Changing a nanobody against a NIPSNAP family protein

The target is a NIPSNAP family protein from the Rhizobium/Agrobacterium group, possibly one domain of it: MITCYLKYTIDPHKLAEFEDYARLWIPIVNRMGGTHHGYFLPSEGANNIALALFSFPSLAAYEDYRARMAVDPECIAAYELDKCNRSIISFERSFMRPMFG

The starting nanobody, numbered sequentially along the chain: QVQLQESGGGLVQAGGSLRLSCAASGNTDDADLMGWYRQAPGKEREFVAGINWRGETAYADSVKGRFTISRDNAKNTVYLQMNSLKPEDTAVYYCAVLFIGSGGRGRYLDYWGQGTQVTVSS

Predicted starting complex, target first:
């Protein structure tokens, strides 16, 4: 099992727009063979950093997901929503070995 | 960097055909999607067609069955075959290359061509 870690730098004046974007991805990942562990939004501390974690059985499963999402109608609509709202300034993606207990 | 050059636009009568080409310079090996968008005067840009690195395709409902996207990896070129053209297809067509992940770039990246005009007369 491999966990994708996403760290978003977001526009702090567009947190609501980021939440609308993020909400779309939870069911998408889950229907495409992943397990979404949720989004973690600003609370106390930095006002412009959000995290997301989701897991796949392997890097190969993640690569299959990435190819499929690029041509999926819901994913295409989500990318256009983000480009219109411009809530995400940048993000970093890392792959980690999970240890839940 | 990636630079995109569209060609093949022009004036055509309704029911006619055009083939758009988009030649990419630079490294597109890590691109998630190469595709076409269009923008008619006074309207927002809309997705038309895209192709991923595995050759899987997506089309807007308005063009399904009429337009076909294809890719020549040896020439780093994407094509849009547009058949049965209608006046509502009139727009500036933009080629796009999208990098959805951060990779070595650390952010969302998209590259766009300058656009090619397609005009469909009745």

Every structure here is computed, and every statement about binding rests on a predicted interface score rather than a measurement.

1. What do A58→G + D110→I, in CDR2 and CDR3, do to the starting design, our first template? Result: The variant is predicted to bind more weakly. A58 rests against target V71, which glycine hardly reaches. Isoleucine still lies against target K83 but cannot form the aspartate's salt bridge. The nanobody shifts, bringing its L33 onto target V71 and its N52 onto A67, while its Y108 leaves F91. Either replacement could be responsible, and neither is kept.

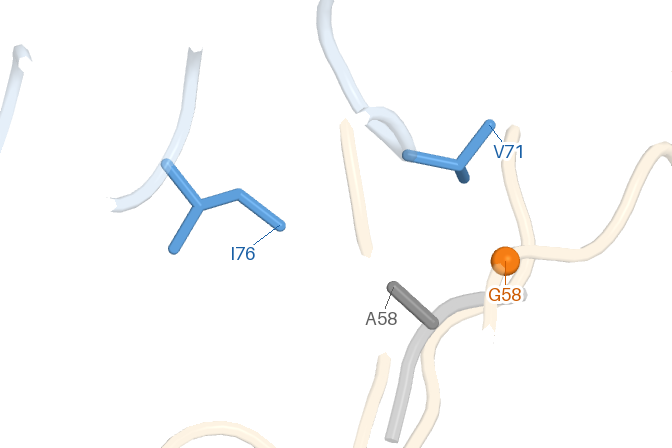
A58→G beside target V71 and I76, with the old side chain in gray, the new one in orange and target residues in blue. These views use one predicted model apiece and draw its polar contacts as dashes; the text counts only contacts that most of the models share.

2. How does W53→V + G101→Q, again in CDR2 and CDR3, compare? Result: The pair is predicted to be neutral. Valine gives up most of the tryptophan's contact with target A67. Glutamine settles against target F91, where glycine only skims R66, F91 and R93. A loss and a gain may cancel, or both may matter little. The template stands.

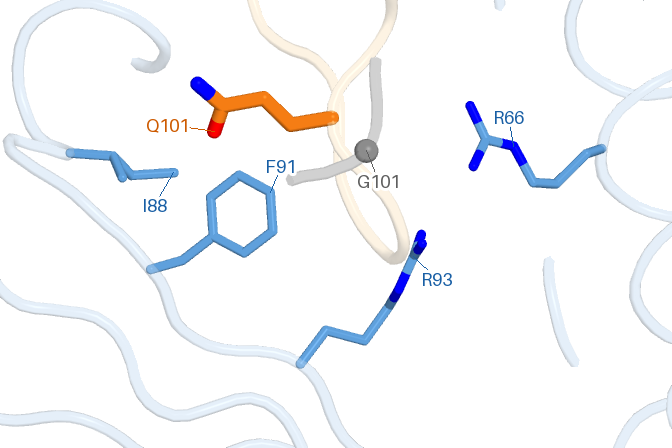
G101→Q with target R66, I88, F91 and R93.

3. What follows from R54→F in CDR2 + I100→Q in CDR3? Result: The predicted effect is strongly negative, and the nanobody can no longer be placed reliably. In the template, R54 forms a salt bridge with target D64 and leans on A67, while I100 sits against M69, A70 and Y79. Phenylalanine has no charge to offer, and glutamine brings a polar amide to a largely nonpolar patch. Either mismatch could explain the drop, and both replacements are discarded.

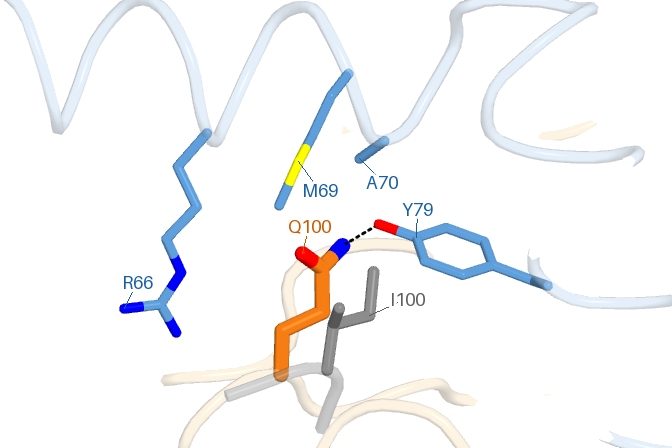
I100→Q with target R66, M69, A70 and Y79.

4. What about A58→Y + I100→P, at the same CDR3 position and further along CDR2? Result: This variant is inferior by the score and is set aside. Tyrosine extends the reach of position 58 from target V71 to P73 and I76. Proline, however, meets target R66 in place of M69, A70 and Y79, and it constrains the loop's backbone. Losing the isoleucine's hydrophobic contacts plausibly outweighs whatever the tyrosine adds.

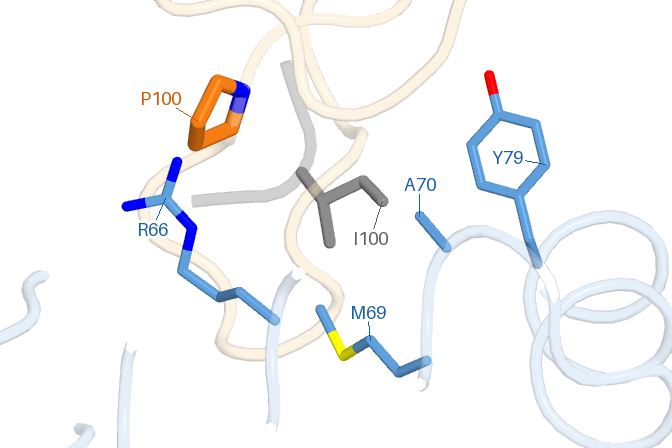
I100→P with target R66, M69, A70 and Y79.

5. How does the nanobody respond to N52→S in CDR2 + Y108→F in CDR3? Result: Weaker binding is predicted. N52 hydrogen-bonds to the backbone of target A67 and lies against V71, whereas the shorter serine loses the bond and only brushes A67, A70 and V71. Phenylalanine leaves the tyrosine's partner, target F91, for a faint contact with D82. Both replacements look conservative, yet each gives up an interaction. The template is unchanged.

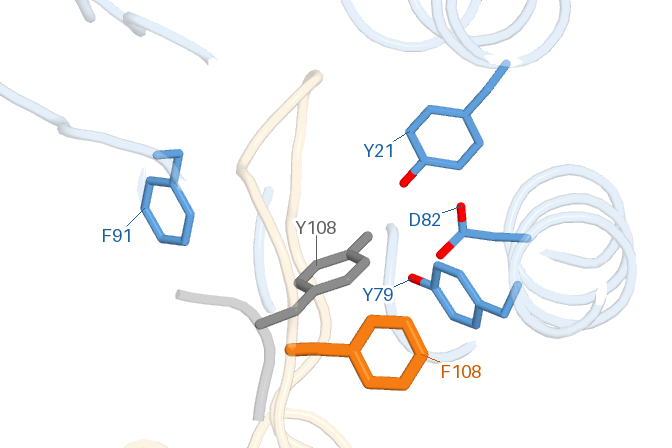
Y108→F with target Y21, Y79, D82 and F91.

6. What happens with S102→G + R105→S, both in CDR3? Result: The variant is predicted to bind more tightly and becomes the template. R105 has no consistent partner, but serine nestles against L6 and F91 on the target's strands. Position 102 goes from grazing target R93 to grazing L6, R66, M69 and R93, and the backbone of the nanobody's G106 gains a hydrogen bond to target Y21. A more flexible, less bulky loop may fit this surface more closely, though the credit cannot be divided.

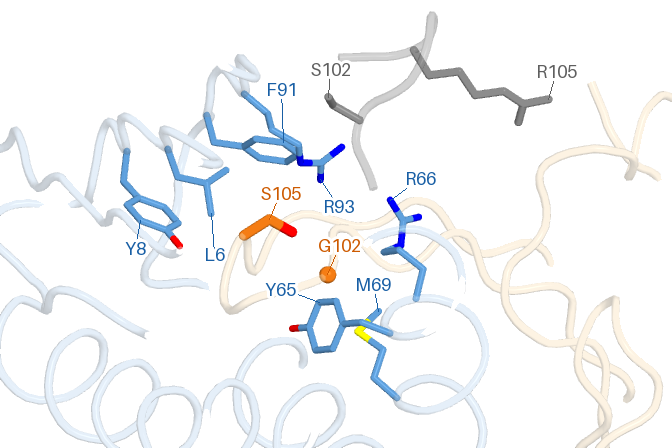
R105→S and S102→G, with the old binder laid onto the new pose, near target L6, R66, M69, F91 and R93.

7. Where do N52→Y in CDR2 + G106→A in CDR3 lead? Result: The pair is predicted to be strongly deleterious, with no trustworthy placement on the target. Tyrosine is probably too large to reproduce the asparagine's hydrogen bond to the target A67 backbone. Alanine could also restrict the loop shape that lets G106 bond to target Y21. Neither is carried forward.

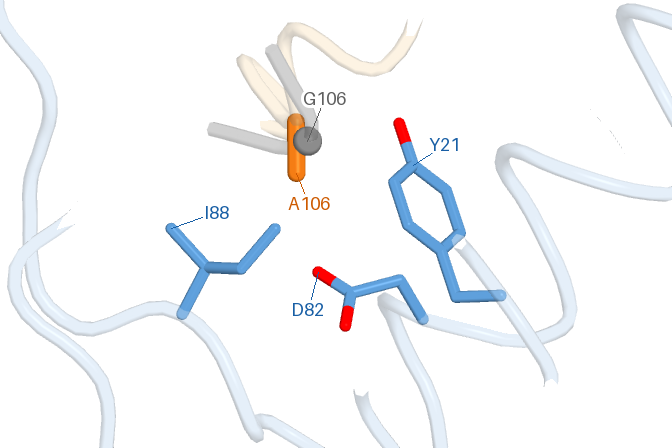
G106→A with target Y21, D82 and I88.

8. What is the effect of A58→I in CDR2 + S105→K in CDR3? Result: The predicted effect is positive, and both replacements enter the template. Isoleucine covers target D72 and P73 as well as V71, a reasonable match for a branched nonpolar side chain. Lysine trades the serine's snug contacts with target L6 and F91 for light ones with Y8, F91 and R93. Elsewhere, the nanobody's E56 meets target V71, I100 reaches W25 and D110 hydrogen-bonds to Y79. Framework R45 no longer sits near the like-charged target K83, although G106 loses its bond to Y21. The benefit may be spread across these adjustments.

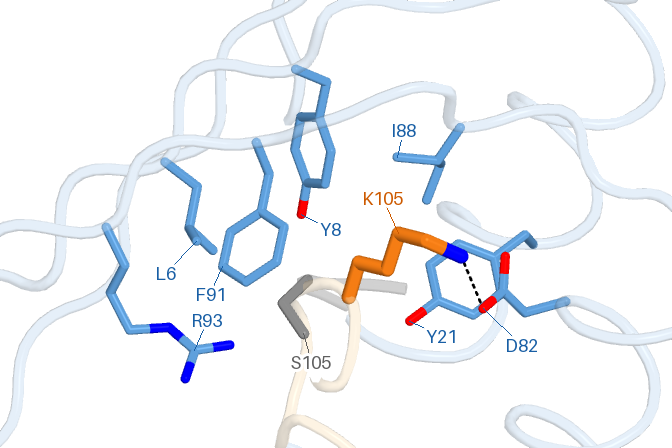
S105→K with target L6, Y8, F91 and R93 among its neighbors.

9. How do D32→N in CDR1 + T57→S in CDR2 fare? Result: Much weaker binding is predicted, so the template stays. The salt bridge from D32 to target R66 becomes a neutral hydrogen bond, while serine, like threonine, only skims target V71. The nanobody's W53 gains contact with target R66, but E56 loses V71 and I100 loses W25 and A70. The missing charge is the likelier cause, though it is not tested alone.

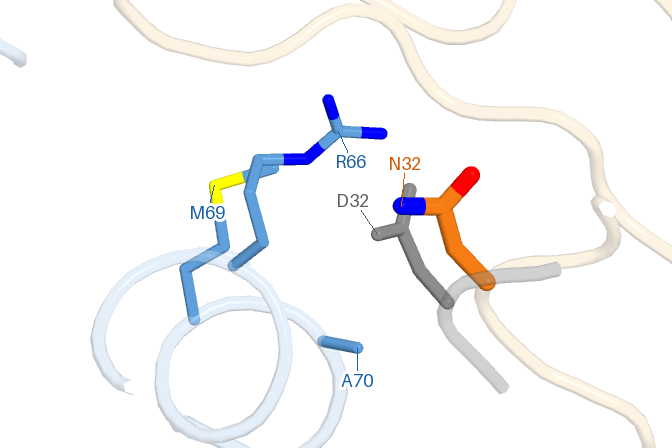
D32→N with target R66, M69 and A70.

10. What comes of N52→D in CDR2 + R107→K in CDR3? Result: The variant is far inferior by the score, its position on the target is uncertain, and it is dropped. R107 only brushes target K83, and lysine preserves its charge. Aspartate keeps the shape of N52 but lacks the amide NH₂ that can donate a hydrogen bond to a backbone carbonyl such as that of target A67. That makes position 52 the stronger suspect.

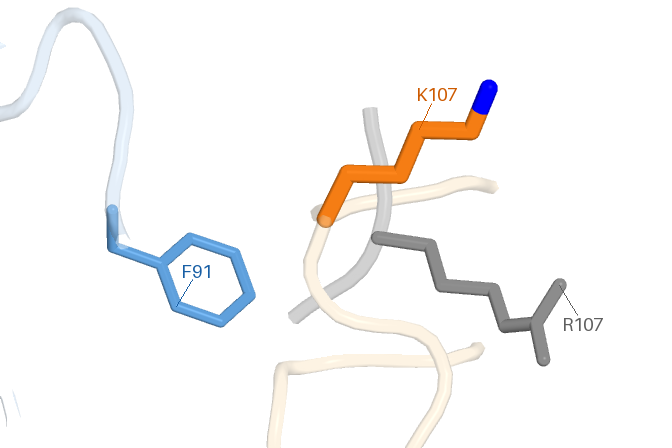
R107→K near target F91, with the variant laid onto the earlier design's pose.

11. What do I58→A in CDR2 + Y108→D in CDR3 change? Result: The predicted effect is about nil, and the template is retained. Alanine keeps target V71 but releases D72 and P73. Y108 only grazes target K83 and I89 in this template, and aspartate finds no lasting partner. Framework Y37 gains contact with target E80, while L33 loses A70 and I100 loses W25. The tie cautions against crediting I58 alone for the gain in variant 8.

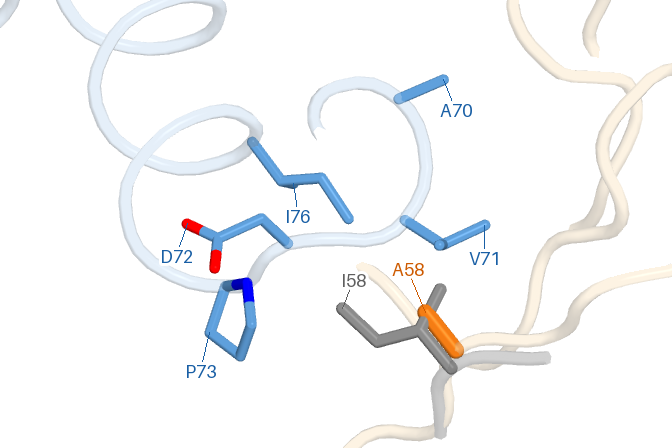
I58→A with target A70, V71, D72, P73 and I76.

12. What happens with L33→V in CDR1 + L98→G in CDR3? Result: This combination is predicted to bind much more weakly. Valine scarcely reaches the leucine's partner, target A70, and glycine abandons target Y79. The nanobody shifts: I58 meets target I76, and Y108 moves onto A70 and bonds to its backbone. Meanwhile I100 loses target W25, and D110 loses both its contact with Y79 and its salt bridge to K83. The leucines may help hold the binder in register, and both remain.

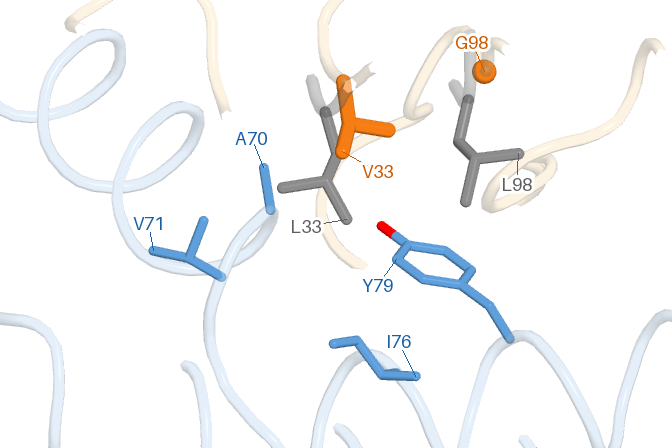
L33→V and L98→G with target A70, V71, I76 and Y79.

13. How does F99→N + R107→S, both within CDR3, compare? Result: The pair is predicted to be beneficial and gives the new template. Direct contacts do not explain why: position 99 merely brushes target Y79 before and after, and serine drops the arginine's faint contact with K83. Nearby, the nanobody's I100 gains target I76 and the G102 backbone hydrogen-bonds to R66, while L33 loses A70 and I100 loses W25. The loop may simply settle differently.

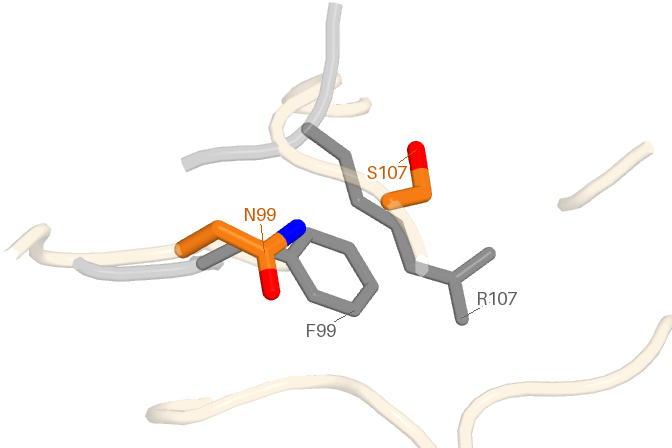
R107→S and F99→N, with no target residue close enough to be drawn.

14. What is the outcome of T57→D in CDR2 + G103→Y in CDR3? Result: The predicted effect is sharply negative, and no dependable binding arrangement emerges. The G103 backbone hydrogen-bonds to target R93 in the template, and a bulky ring could crowd that close approach. Aspartate also puts a charge where T57 skims the nonpolar target V71. Neither replacement is adopted.

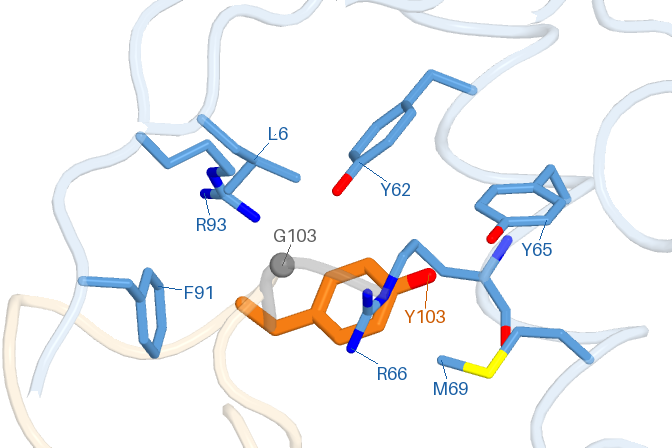
G103→Y, with the variant laid onto the earlier design's pose, near target L6, R66, F91 and R93.

15. How do Y108→H + D110→G, late in CDR3, perform? Result: The variant is predicted to bind more weakly and is not kept. Y108 lies against target F91 in this template, and histidine maintains that contact. Glycine loses everything D110 supplies: a hydrogen bond and close contact with target Y79, and the salt bridge to K83. Together with variant 1, this suggests that the carboxylate matters.

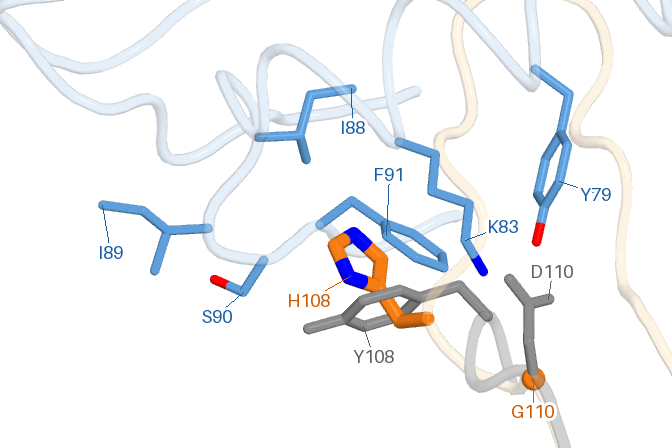
Y108→H and D110→G with target Y79, K83 and F91 among their neighbors.

16. What about L33→T in CDR1 + Y108→F in CDR3? Result: By the score, this variant is inferior to the template, which stays. Threonine rests on target A70, where leucine lightly touches A70, V71 and I76. Phenylalanine moves from target F91 to I88. The nanobody's N52 gains contact with target A67, but D32 loses its salt bridge to R66, I100 loses M69, and the G102 backbone switches its hydrogen bond from R66 to R93. The looser hold on target R66 may be the main cost.

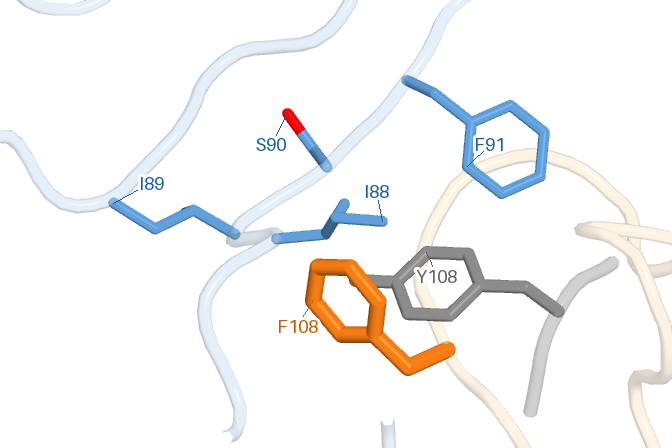
Y108→F with target I88, I89, S90 and F91.

17. What results from N52→Y in CDR2 + G101→R in CDR3? Result: Predicted binding is far weaker, and the complex cannot be modelled with confidence. Tyrosine again removes the amide that bonds to the target A67 backbone. G101 lies lightly against target Y21, W25, R66 and M69, so arginine may be both crowded and repelled by R66. Both replacements are discarded.

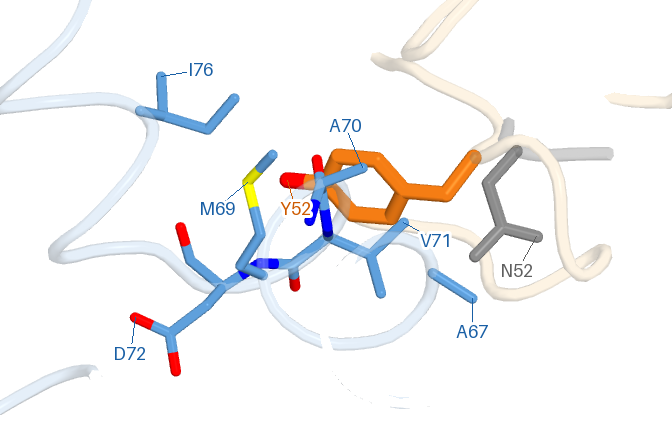
N52→Y, with the variant laid onto the earlier design's pose, near target A67, A70 and V71.

18. What do the adjacent CDR3 replacements G101→V + G102→M do? Result: They are predicted to be strongly deleterious and are left out. Valine does engage target W25 and M69, and methionine reaches Y8, I88 and F91. However, position 102 loses its backbone hydrogen bond to target R66, and I100 loses I76. The added hydrophobic contact apparently fails to make up for disturbing the loop's fit.

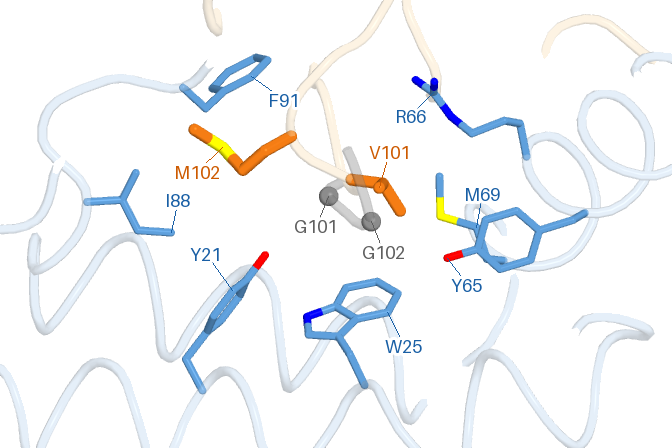
G102→M and G101→V, with the old binder laid onto the new pose, near target W25, R66, M69, I88 and F91.

19. How does the template respond to E56→R in CDR2 + K105→R in CDR3? Result: The predicted effect is negative, so neither is kept. R56 preserves the contact with target V71 and gains a salt bridge to D64, but it also presses against the positive R68. Position 105 moves from target R93 to R66, putting arginine against arginine. Repulsion between like charges plausibly outweighs the new salt bridge.

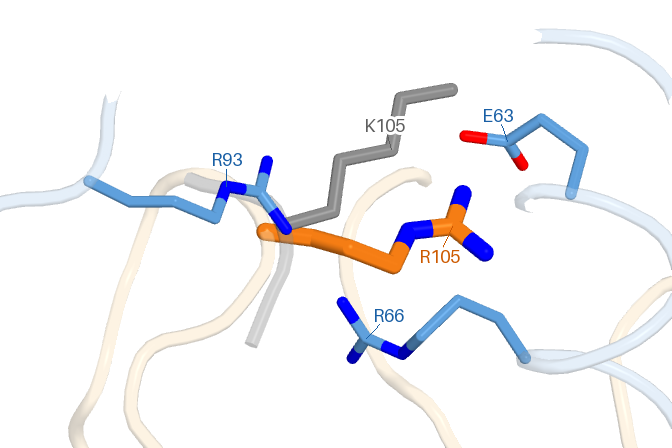
K105→R with target E63, R66 and R93.

The best design overall is variant 13, which differs from the start by A58→I + F99→N + S102→G + R105→K + R107→S. It is predicted to bind much more tightly than the starting nanobody, with a confidently modelled interface.

Its sequence is: QVQLQESGGGLVQAGGSLRLSCAASGNTDDADLMGWYRQAPGKEREFVAGINWRGETIYADSVKGRFTISRDNAKNTVYLQMNSLKPEDTAVYYCAVLNIGGGGKGSYLDYWGQGTQVTVSS

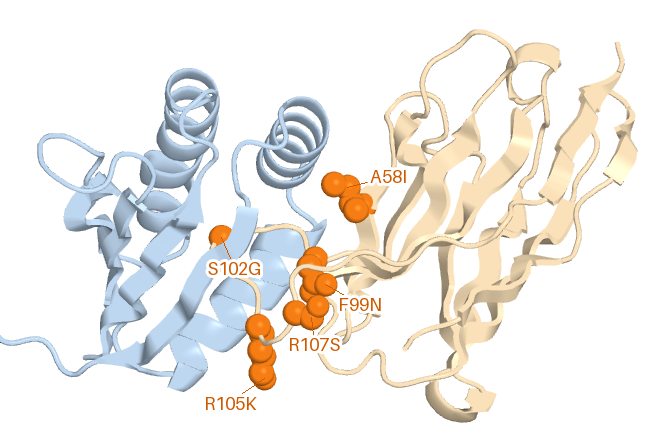
The whole final complex, with the target in pale blue, the binder in pale orange and the side chains that differ from the start as orange spheres.

What does this target want from a binder? Since replacements come in pairs, the lessons for single positions are inferences. The predictions favor complementary charges along the target's helices: binder D32 for target R66, R54 for D64, and D110 for K83 and the neighboring Y79. They favor asparagine at binder position 52, bonded to the target A67 backbone, as every variant that replaces it scores lower. Framework Y37, never varied, adds a hydrogen bond to target E80.

Between these polar anchors, the predictions favor nonpolar side chains. Binder I100 covers target M69, A70, C75, I76 and Y79, L98 supports Y79, and I58 lies over V71 to P73, although alanine there ties in one pairing. In CDR3, glycines at 102 and 103 let the backbone bond to target R66 and R93. Binder W53 and Y108 contact the target too, but each can be replaced without predicted loss in one variant.

The predictions argue against removing the anchoring charges, trimming both leucines at 33 and 98, adding bulk at 102 or 103, and bringing more arginines close to target R66 and R68. They favor preserving the existing salt bridges and the fit of CDR3 over simply adding contact.